A binder for this site on the Photobacterium excisionase has to deal with mixed chemistry: aromatic side chains lie among charged residues and amides, across helices and adjoining loops. Covering the nonpolar surface is favorable, but any polar group buried along with it loses water and needs another partner.

The target sequence is: MMNIYQVEPNKWVSNVLIEAITGLTERRIKEYRMYAWQEGIHFKHASPKGTNGTTAKLMYNRIEIDRFFDNNKRVS

The starting binder, a nanobody, is: EVQLVESGGGVVQPGGSLRLSCAASGFTIYPIMMYWYRQAAGIERELIASIMSLGVTAYVDSVKGRFTISRDNSENTMYLQMNSLRAEDTGLYYCAAIWIGSGGRLIIYWGQGTLVTVSS

Structure prediction before any mutation:
Amino acid sequence: MMNIYQVEPNKWVSNVLIEAITGLTERRIKEYRMYAWQEGIHFKHASPKGTNGTTAKLMYNRIEIDRFFDNNKRVS
Amino acid sequence: EVQLVESGGGVVQPGGSLRLSCAASGFTIYPIMMYWYRQAAGIERELIASIMSLGVTAYVDSVKGRFTISRDNSENTMYLQMNSLRAEDTGLYYCAAIWIGSGGRLIIYWGQGTLVTVSS
């Protein structure tokens, strides 16, 4: 049994946490989804389809997004 | 002026291979994020392969194991080696260079595309 007091943040998180840790706006996060990130790796649709799915809810892989920015640190 | 020029497209039989090139001018491709996209008729453009500034690569499942992205910094050129081609790989193939600018803004340059046709 692992240490029961070990707490790790959820791997899949909402946009609210991603905006907070990256400093990116929701609009910018959409650009990353469209052009730089891959579905199934950096984000996924959490289906709202059980009842009323006017807009698919998006979840983000915090670990892969951190890795993305670590691997692409930019000078100025 | 920044330019990306794709080449290497053509007609090939199923099971065949092609190597696409994306030659960059006006900037140095390292350490820029570089991407390959493809677009079949009537379908939205699909990201298929990427190479990050530190050399980490990623692929969509439909091409994994068949396609290999690489770059040659001395030639300022990115490549896509495509093996075991299938009819569904037919489409226009685009390269893109993406920077992360101030405030996290993506800055994107697109090539014009090179046509790949897989037909018997």

Numbering runs sequentially along each chain and follows no antibody scheme. All structures and binding effects here are computed, not measured.

At the outset, the binder's CDR1 puts Met33 against target Phe68 and Asn72, while CDR3 reaches from target Arg28, Tyr32 and Tyr35 to Phe68 and Phe69. Both chains have a Tyr35, and the binder's hydrogen-bonds to the backbone of target Ala36. Each mutant is built on the current lead, initially this starting design, and compared with it.

The first mutant, Leu54Ile in CDR2, leaves predicted affinity about the same. Leucine has no settled contact, whereas isoleucine touches target Asn71, and binder Met52 picks up target Arg67 and Asn71. These contacts bring no evident benefit, and leucine stays.

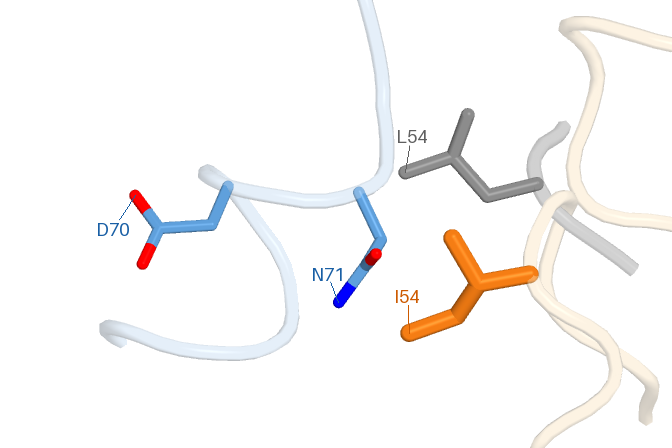
Leu54Ile is shown with the old side chain in gray, the new one in orange, and target Asp70 and Asn71 in blue. These views use one predicted model apiece and draw its polar contacts as dashes; the description keeps to bonds found in a majority of the models.

Following Leu106Lys in CDR3, predicted affinity falls sharply. Leucine rests against target Glu31 and Tyr32, and the lysine mutant cannot be placed reliably. A nearby glutamate might seem to invite a positive charge, but nonpolar contact probably matters more here.

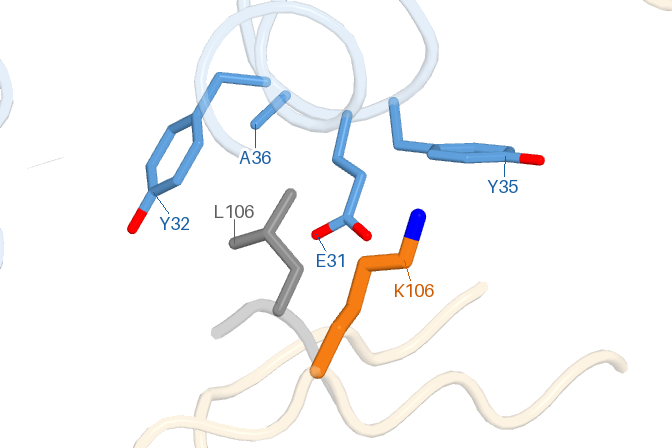
Leu106Lys is overlaid on the earlier pose, beside target Glu31, Tyr32, Tyr35 and Ala36.

Modelled binding improves after Ser53Ile in CDR2. Serine only grazes target Asn71; isoleucine lies against Asn72 and hydrogen-bonds to it through its own backbone. Binder Met52 and Val56 also meet target Asn71, and binder Leu54 pairs with it backbone to backbone. Although binder Ile100 loses target Phe68, the larger, branched side chain seems to settle CDR2 onto the target. This mutant becomes the current lead.

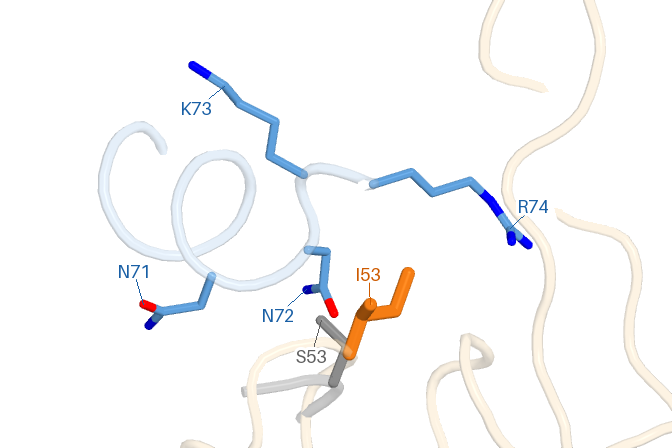
Ser53Ile is shown with target Asn71, Asn72, Lys73 and Arg74.

Tyr35Arg in CDR1 appears to impair predicted binding. Where tyrosine bonds only to the backbone of target Ala36, arginine reaches that of Tyr35, Ala36 and Trp37, and binder Met33 trades target Asn72 for Ala36. The added bonds do not explain the decline, though burying a charge may cost more than they return in this setting. The current lead is unchanged.

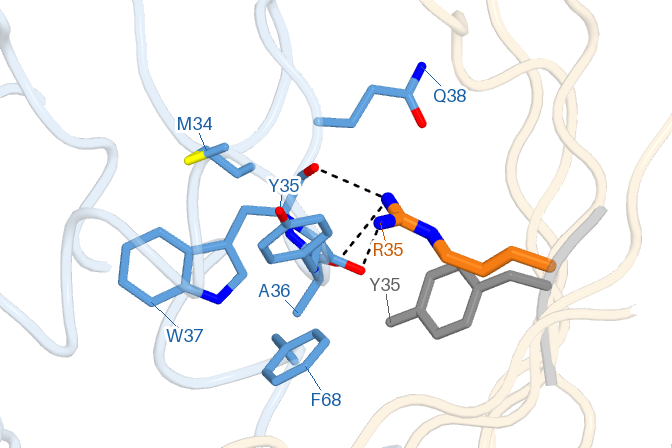
Tyr35Arg is shown against target Met34 through Gln38 and Phe68.

Together, Pro31Arg, Tyr35Arg and Ala58Thr boost computed binding. Binder Arg35 makes the same backbone bonds as before. In CDR2, Thr58 hydrogen-bonds to target Gln38 and touches Ile41, where alanine has no steady partner. In CDR1, Arg31 gives up proline's backbone bond to target Arg74 and brings like charges close. Thr58 looks the most helpful, but no mutant isolates it. All three are carried forward, including a substitution that is unfavorable alone.

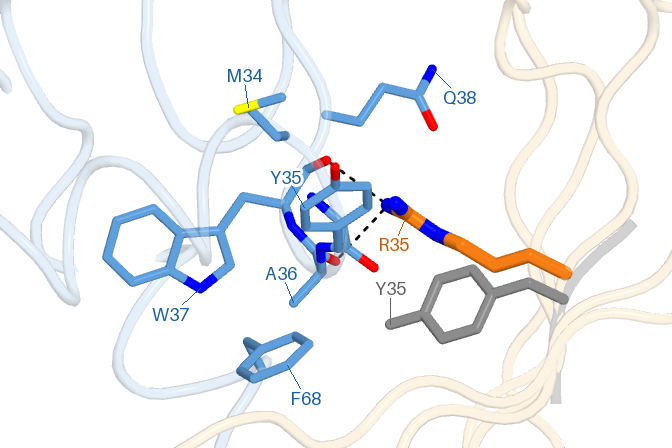
Tyr35Arg, within the triple mutant, is shown with target Met34 through Gln38 and Phe68.

Gly104Leu in CDR3 is a large predicted setback. The backbone bond to target Tyr32 survives and leucine adds contact with target Leu24, but binder Met52 loses target Phe68 and Asn71. Glycine may permit a loop shape or close approach that leucine cannot, with effects that reach CDR2.

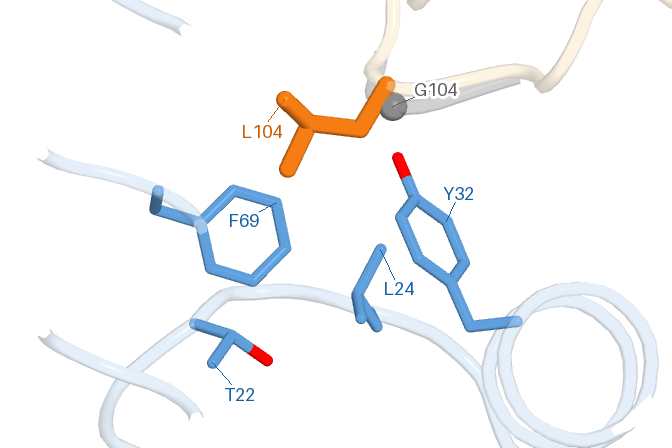
Gly104Leu is shown among target Thr22, Leu24, Tyr32 and Phe69.

Combining Arg35Glu, Met52Gln and Ile53Thr greatly decreases predicted affinity, and no dependable complex emerges. Glutamate cannot donate the hydrogen bonds that arginine offers the target backbone. The other substitutions make CDR2 more polar where it covers target Phe68, Asn71 and Asn72. Any of these could contribute.

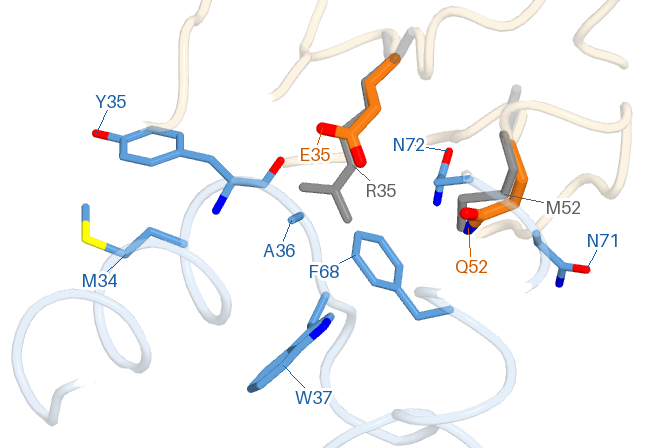
Arg35Glu and Met52Gln are overlaid on the earlier pose, near target Met34 through Trp37, Phe68, Asn71 and Asn72.

With Met33Tyr, Arg35Tyr and Met52Phe, expected affinity drops far below that of the current lead. Binder Tyr33 keeps target Phe68 but loses Ala36, and binder Tyr35 bonds only to the Ala36 backbone. Phe52 leaves methionine's place on target Phe68, Asn71 and Asn72 for Gln38 and His42. The binder shifts, and its Ile53 loses a backbone pairing with target Asn71, suggesting that these rings do not fit the original arrangement together.

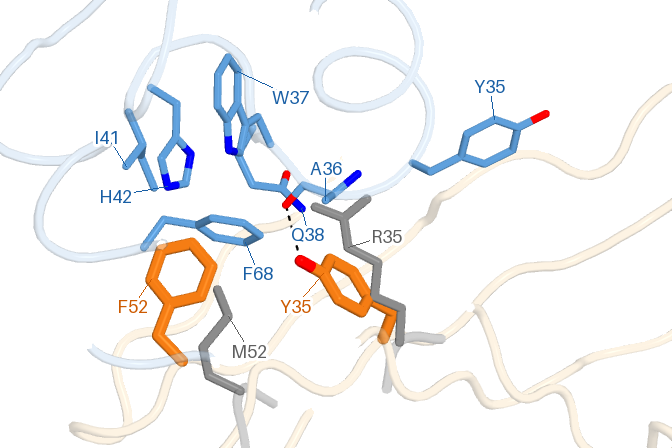
Arg35Tyr and Met52Phe are shown with target Tyr35 through Gln38, Ile41, His42 and Phe68.

Modelled binding is much reduced after Ile53Tyr. Tyrosine touches target Asn71 and Asn72 and bonds to their backbone, but isoleucine's main-chain pairing with Asn71 is gone, and binder Met52 loses both asparagines. The ring may be too bulky to let its neighbor sit properly.

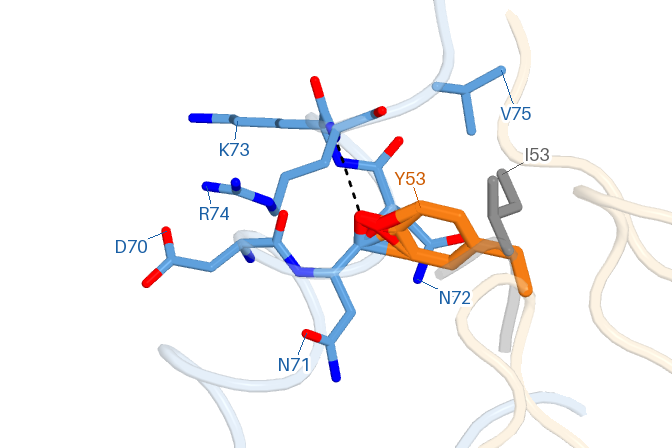
Ile53Tyr is shown alongside target Asp70 through Val75.

Ile100Thr in CDR3 appears to impair predicted binding severely. Isoleucine sits against target Phe68, and with threonine the binder has no convincing placement. Threonine keeps the branching but is smaller and carries a hydroxyl, probably a poor match for an aromatic patch.

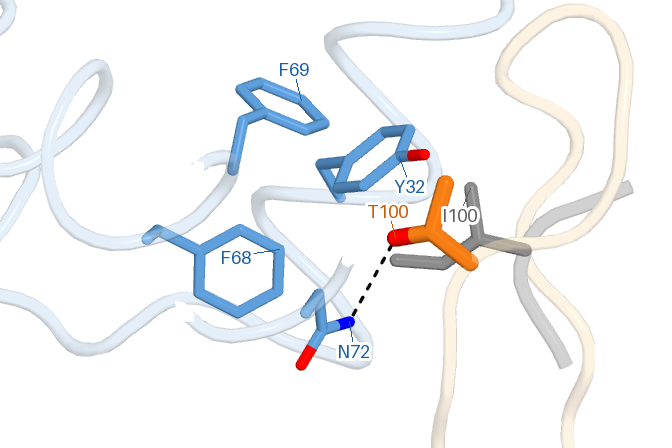
Ile100Thr is shown with target Tyr32, Phe68, Phe69 and Asn72.

In this binder, Arg35Ile, Met52Asn and Arg105Asp together greatly reduce computed binding. The bound geometry is uncertain, but isoleucine cannot reproduce arginine's bonds to the target backbone, and asparagine offers target Phe68 less nonpolar surface than methionine. Binder Arg105 in CDR3 lies against target Arg28, so aspartate looks attractive on charge alone, yet it does not rescue this combination.

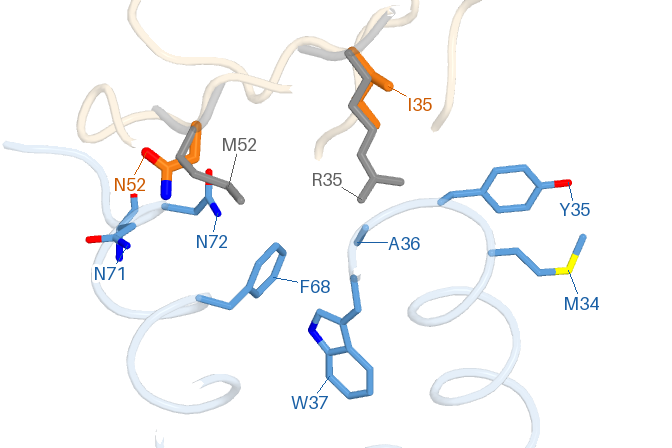
Arg35Ile and Met52Asn are overlaid on the earlier pose, near target Met34 through Trp37, Phe68, Asn71 and Asn72.

Leu54Asn is a predicted improvement. Asparagine keeps leucine's contact and backbone pairing with target Asn71 and adds a side-chain hydrogen bond to it. Binder Arg31 gains a backbone bond to target Arg74, Trp99 meets the same residue, and Ile100 reaches target Asn72. Since isoleucine makes little difference at position 54 in the starting design, the gain plausibly comes from giving the target amide a polar partner. This mutant becomes the current lead.

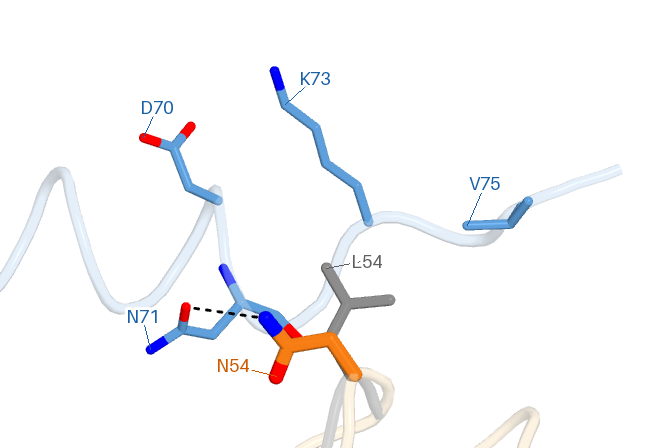
Leu54Asn is shown with target Asp70, Asn71, Lys73 and Val75.

The Tyr59Phe substitution in CDR2 does not appreciably alter predicted affinity. Either residue bonds to target Gln38 through its backbone, so the hydroxyl seems dispensable. Tyrosine is retained.

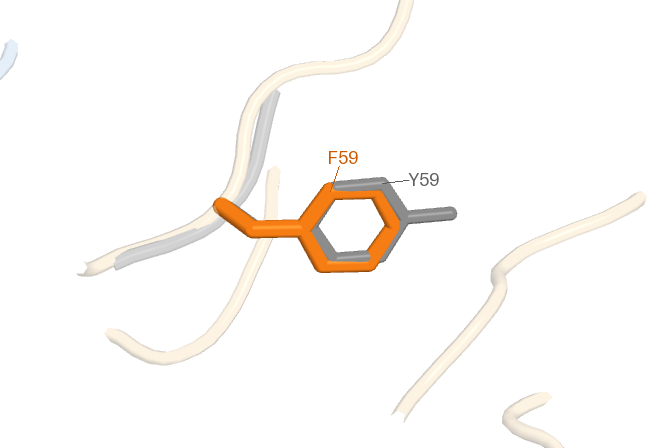
Tyr59Phe is shown with no target residue near enough to draw.

Following Ile53Thr, expected affinity decreases steeply. Threonine still touches target Asn72 and bonds to the Asn71 backbone, but isoleucine's main-chain bonds are lost, and binder Arg31 and Trp99 give up their bond and contact with target Arg74. Taken with serine and tyrosine, this suggests that position 53 needs moderate, nonpolar bulk.

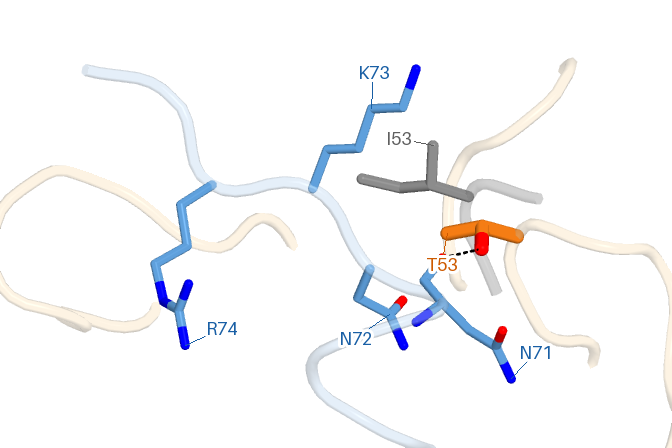
Ile53Thr is shown beside target Asn71 through Arg74.

Modelled binding is far weaker after Met33Tyr, Asn54His and Thr58Asn. Tyr33 keeps methionine's contacts and adds a bond to the backbone of target Ala36. His54 bonds to the backbone of target Asn71 but lacks asparagine's main-chain pairing, and Asn58 retains target Ile41 without the bond to Gln38. Binder Met52 also loses target Phe68, Asn71 and Asn72. A loosened CDR2 is a likely cause, though no single substitution can be blamed.

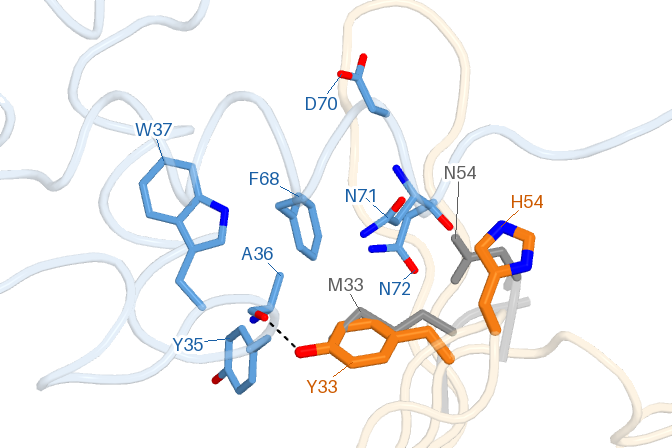
Met33Tyr and Asn54His are shown with target Tyr35 through Trp37, Phe68 and Asp70 through Asn72.

Arg35Trp, Asn54Ile and Leu106Tyr together appear to impair predicted binding heavily, leaving no trustworthy model of the complex. They remove arginine's bonds to the target backbone and the amide that partners target Asn71, and introduce a larger ring where leucine meets target Glu31 and Tyr32. Lost bonds and crowding are both plausible.

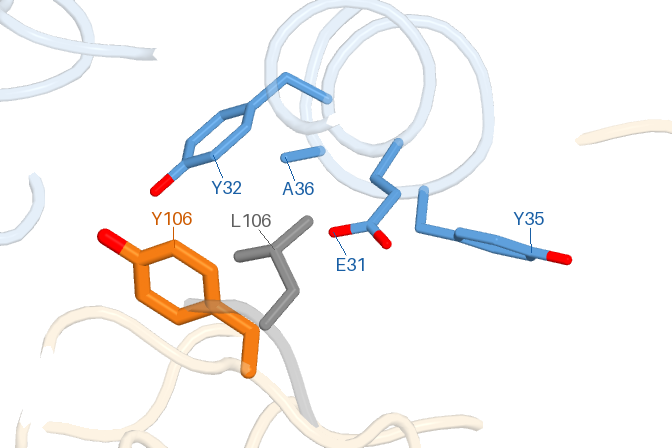
Leu106Tyr is overlaid on the earlier pose, beside target Glu31, Tyr32, Tyr35 and Ala36.

On its own, Arg35Lys reduces computed binding. Lysine keeps the charge and the bond to the backbone of target Ala36, but loses those to target Tyr35 and Trp37. Binder Arg31 also loses its bond to target Arg74. In this background, the broad guanidinium group seems to offer something that charge alone does not.

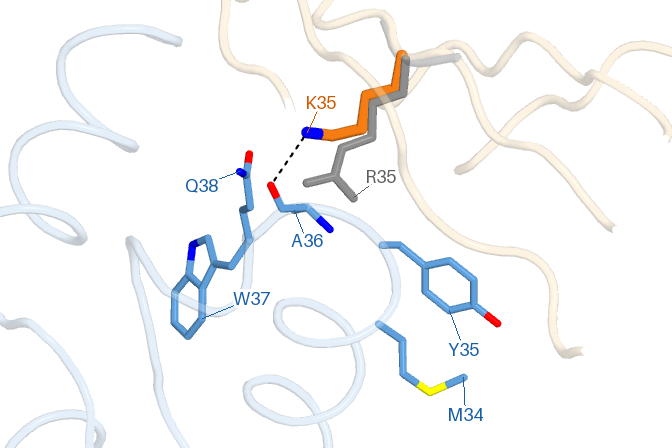
Arg35Lys is shown against target Met34 through Gln38.

The mutant combining Arg35Ile, Ile98Phe and Ile108Phe is a major predicted setback. In the current lead's CDR3, Ile108 rests on target Tyr35 and Ile98 only brushes it. Phenylalanines might crowd that ring while Ile35 forfeits the backbone bonds, but the modelled complex is too uncertain to say.

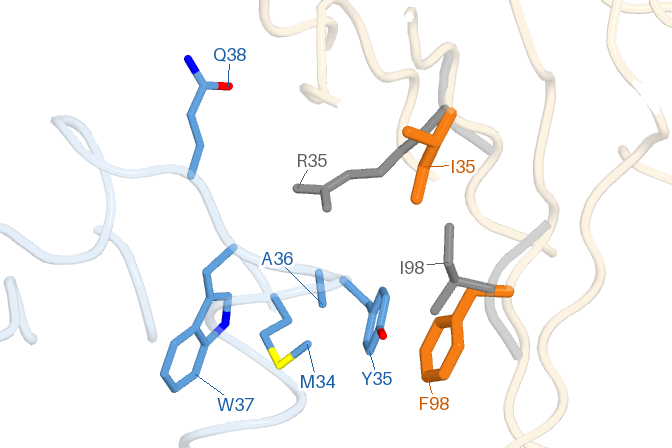
Arg35Ile and Ile98Phe are overlaid on the earlier pose, near target Met34 through Gln38.

The best design of the series carries Pro31Arg, Tyr35Arg, Ser53Ile, Leu54Asn and Ala58Thr. It is predicted to bind far better than the start, and its interface is modelled with confidence.

Its sequence is: EVQLVESGGGVVQPGGSLRLSCAASGFTIYRIMMRWYRQAAGIERELIASIMINGVTTYVDSVKGRFTISRDNSENTMYLQMNSLRAEDTGLYYCAAIWIGSGGRLIIYWGQGTLVTVSS

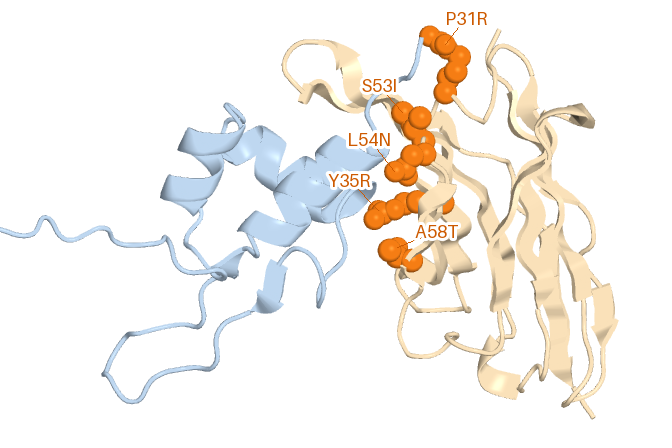
The whole final complex is shown with the target in pale blue, the binder in pale orange, and side chains that differ from the start as orange spheres.

For this target, the predictions favor aliphatic side chains over the aromatic surface and hydrogen bonds to the backbone and amides nearby. Single substitutions support binder Ile100 against target Phe68 and Leu106 against target Tyr32, with glycine at 104. Along target Asn71 and Asn72, they favor a medium-sized hydrophobe at binder position 53 and a small amide at 54. Binder Met33, Met52 and Ile108 complete the nonpolar cover, and Thr58 partners target Gln38, though these positions are tested only in combinations. Arginine at binder position 35 suits the target backbone from Tyr35 to Trp37, but is favored only in designs that also carry Arg31 and Thr58.

The predictions argue against polar replacements at 53, 100 and 106, extra bulk at 53 or 104, and several new aromatic rings at once. A new contact is worth little in these models if it comes with Met52 and its CDR2 neighbors losing their hold on the target.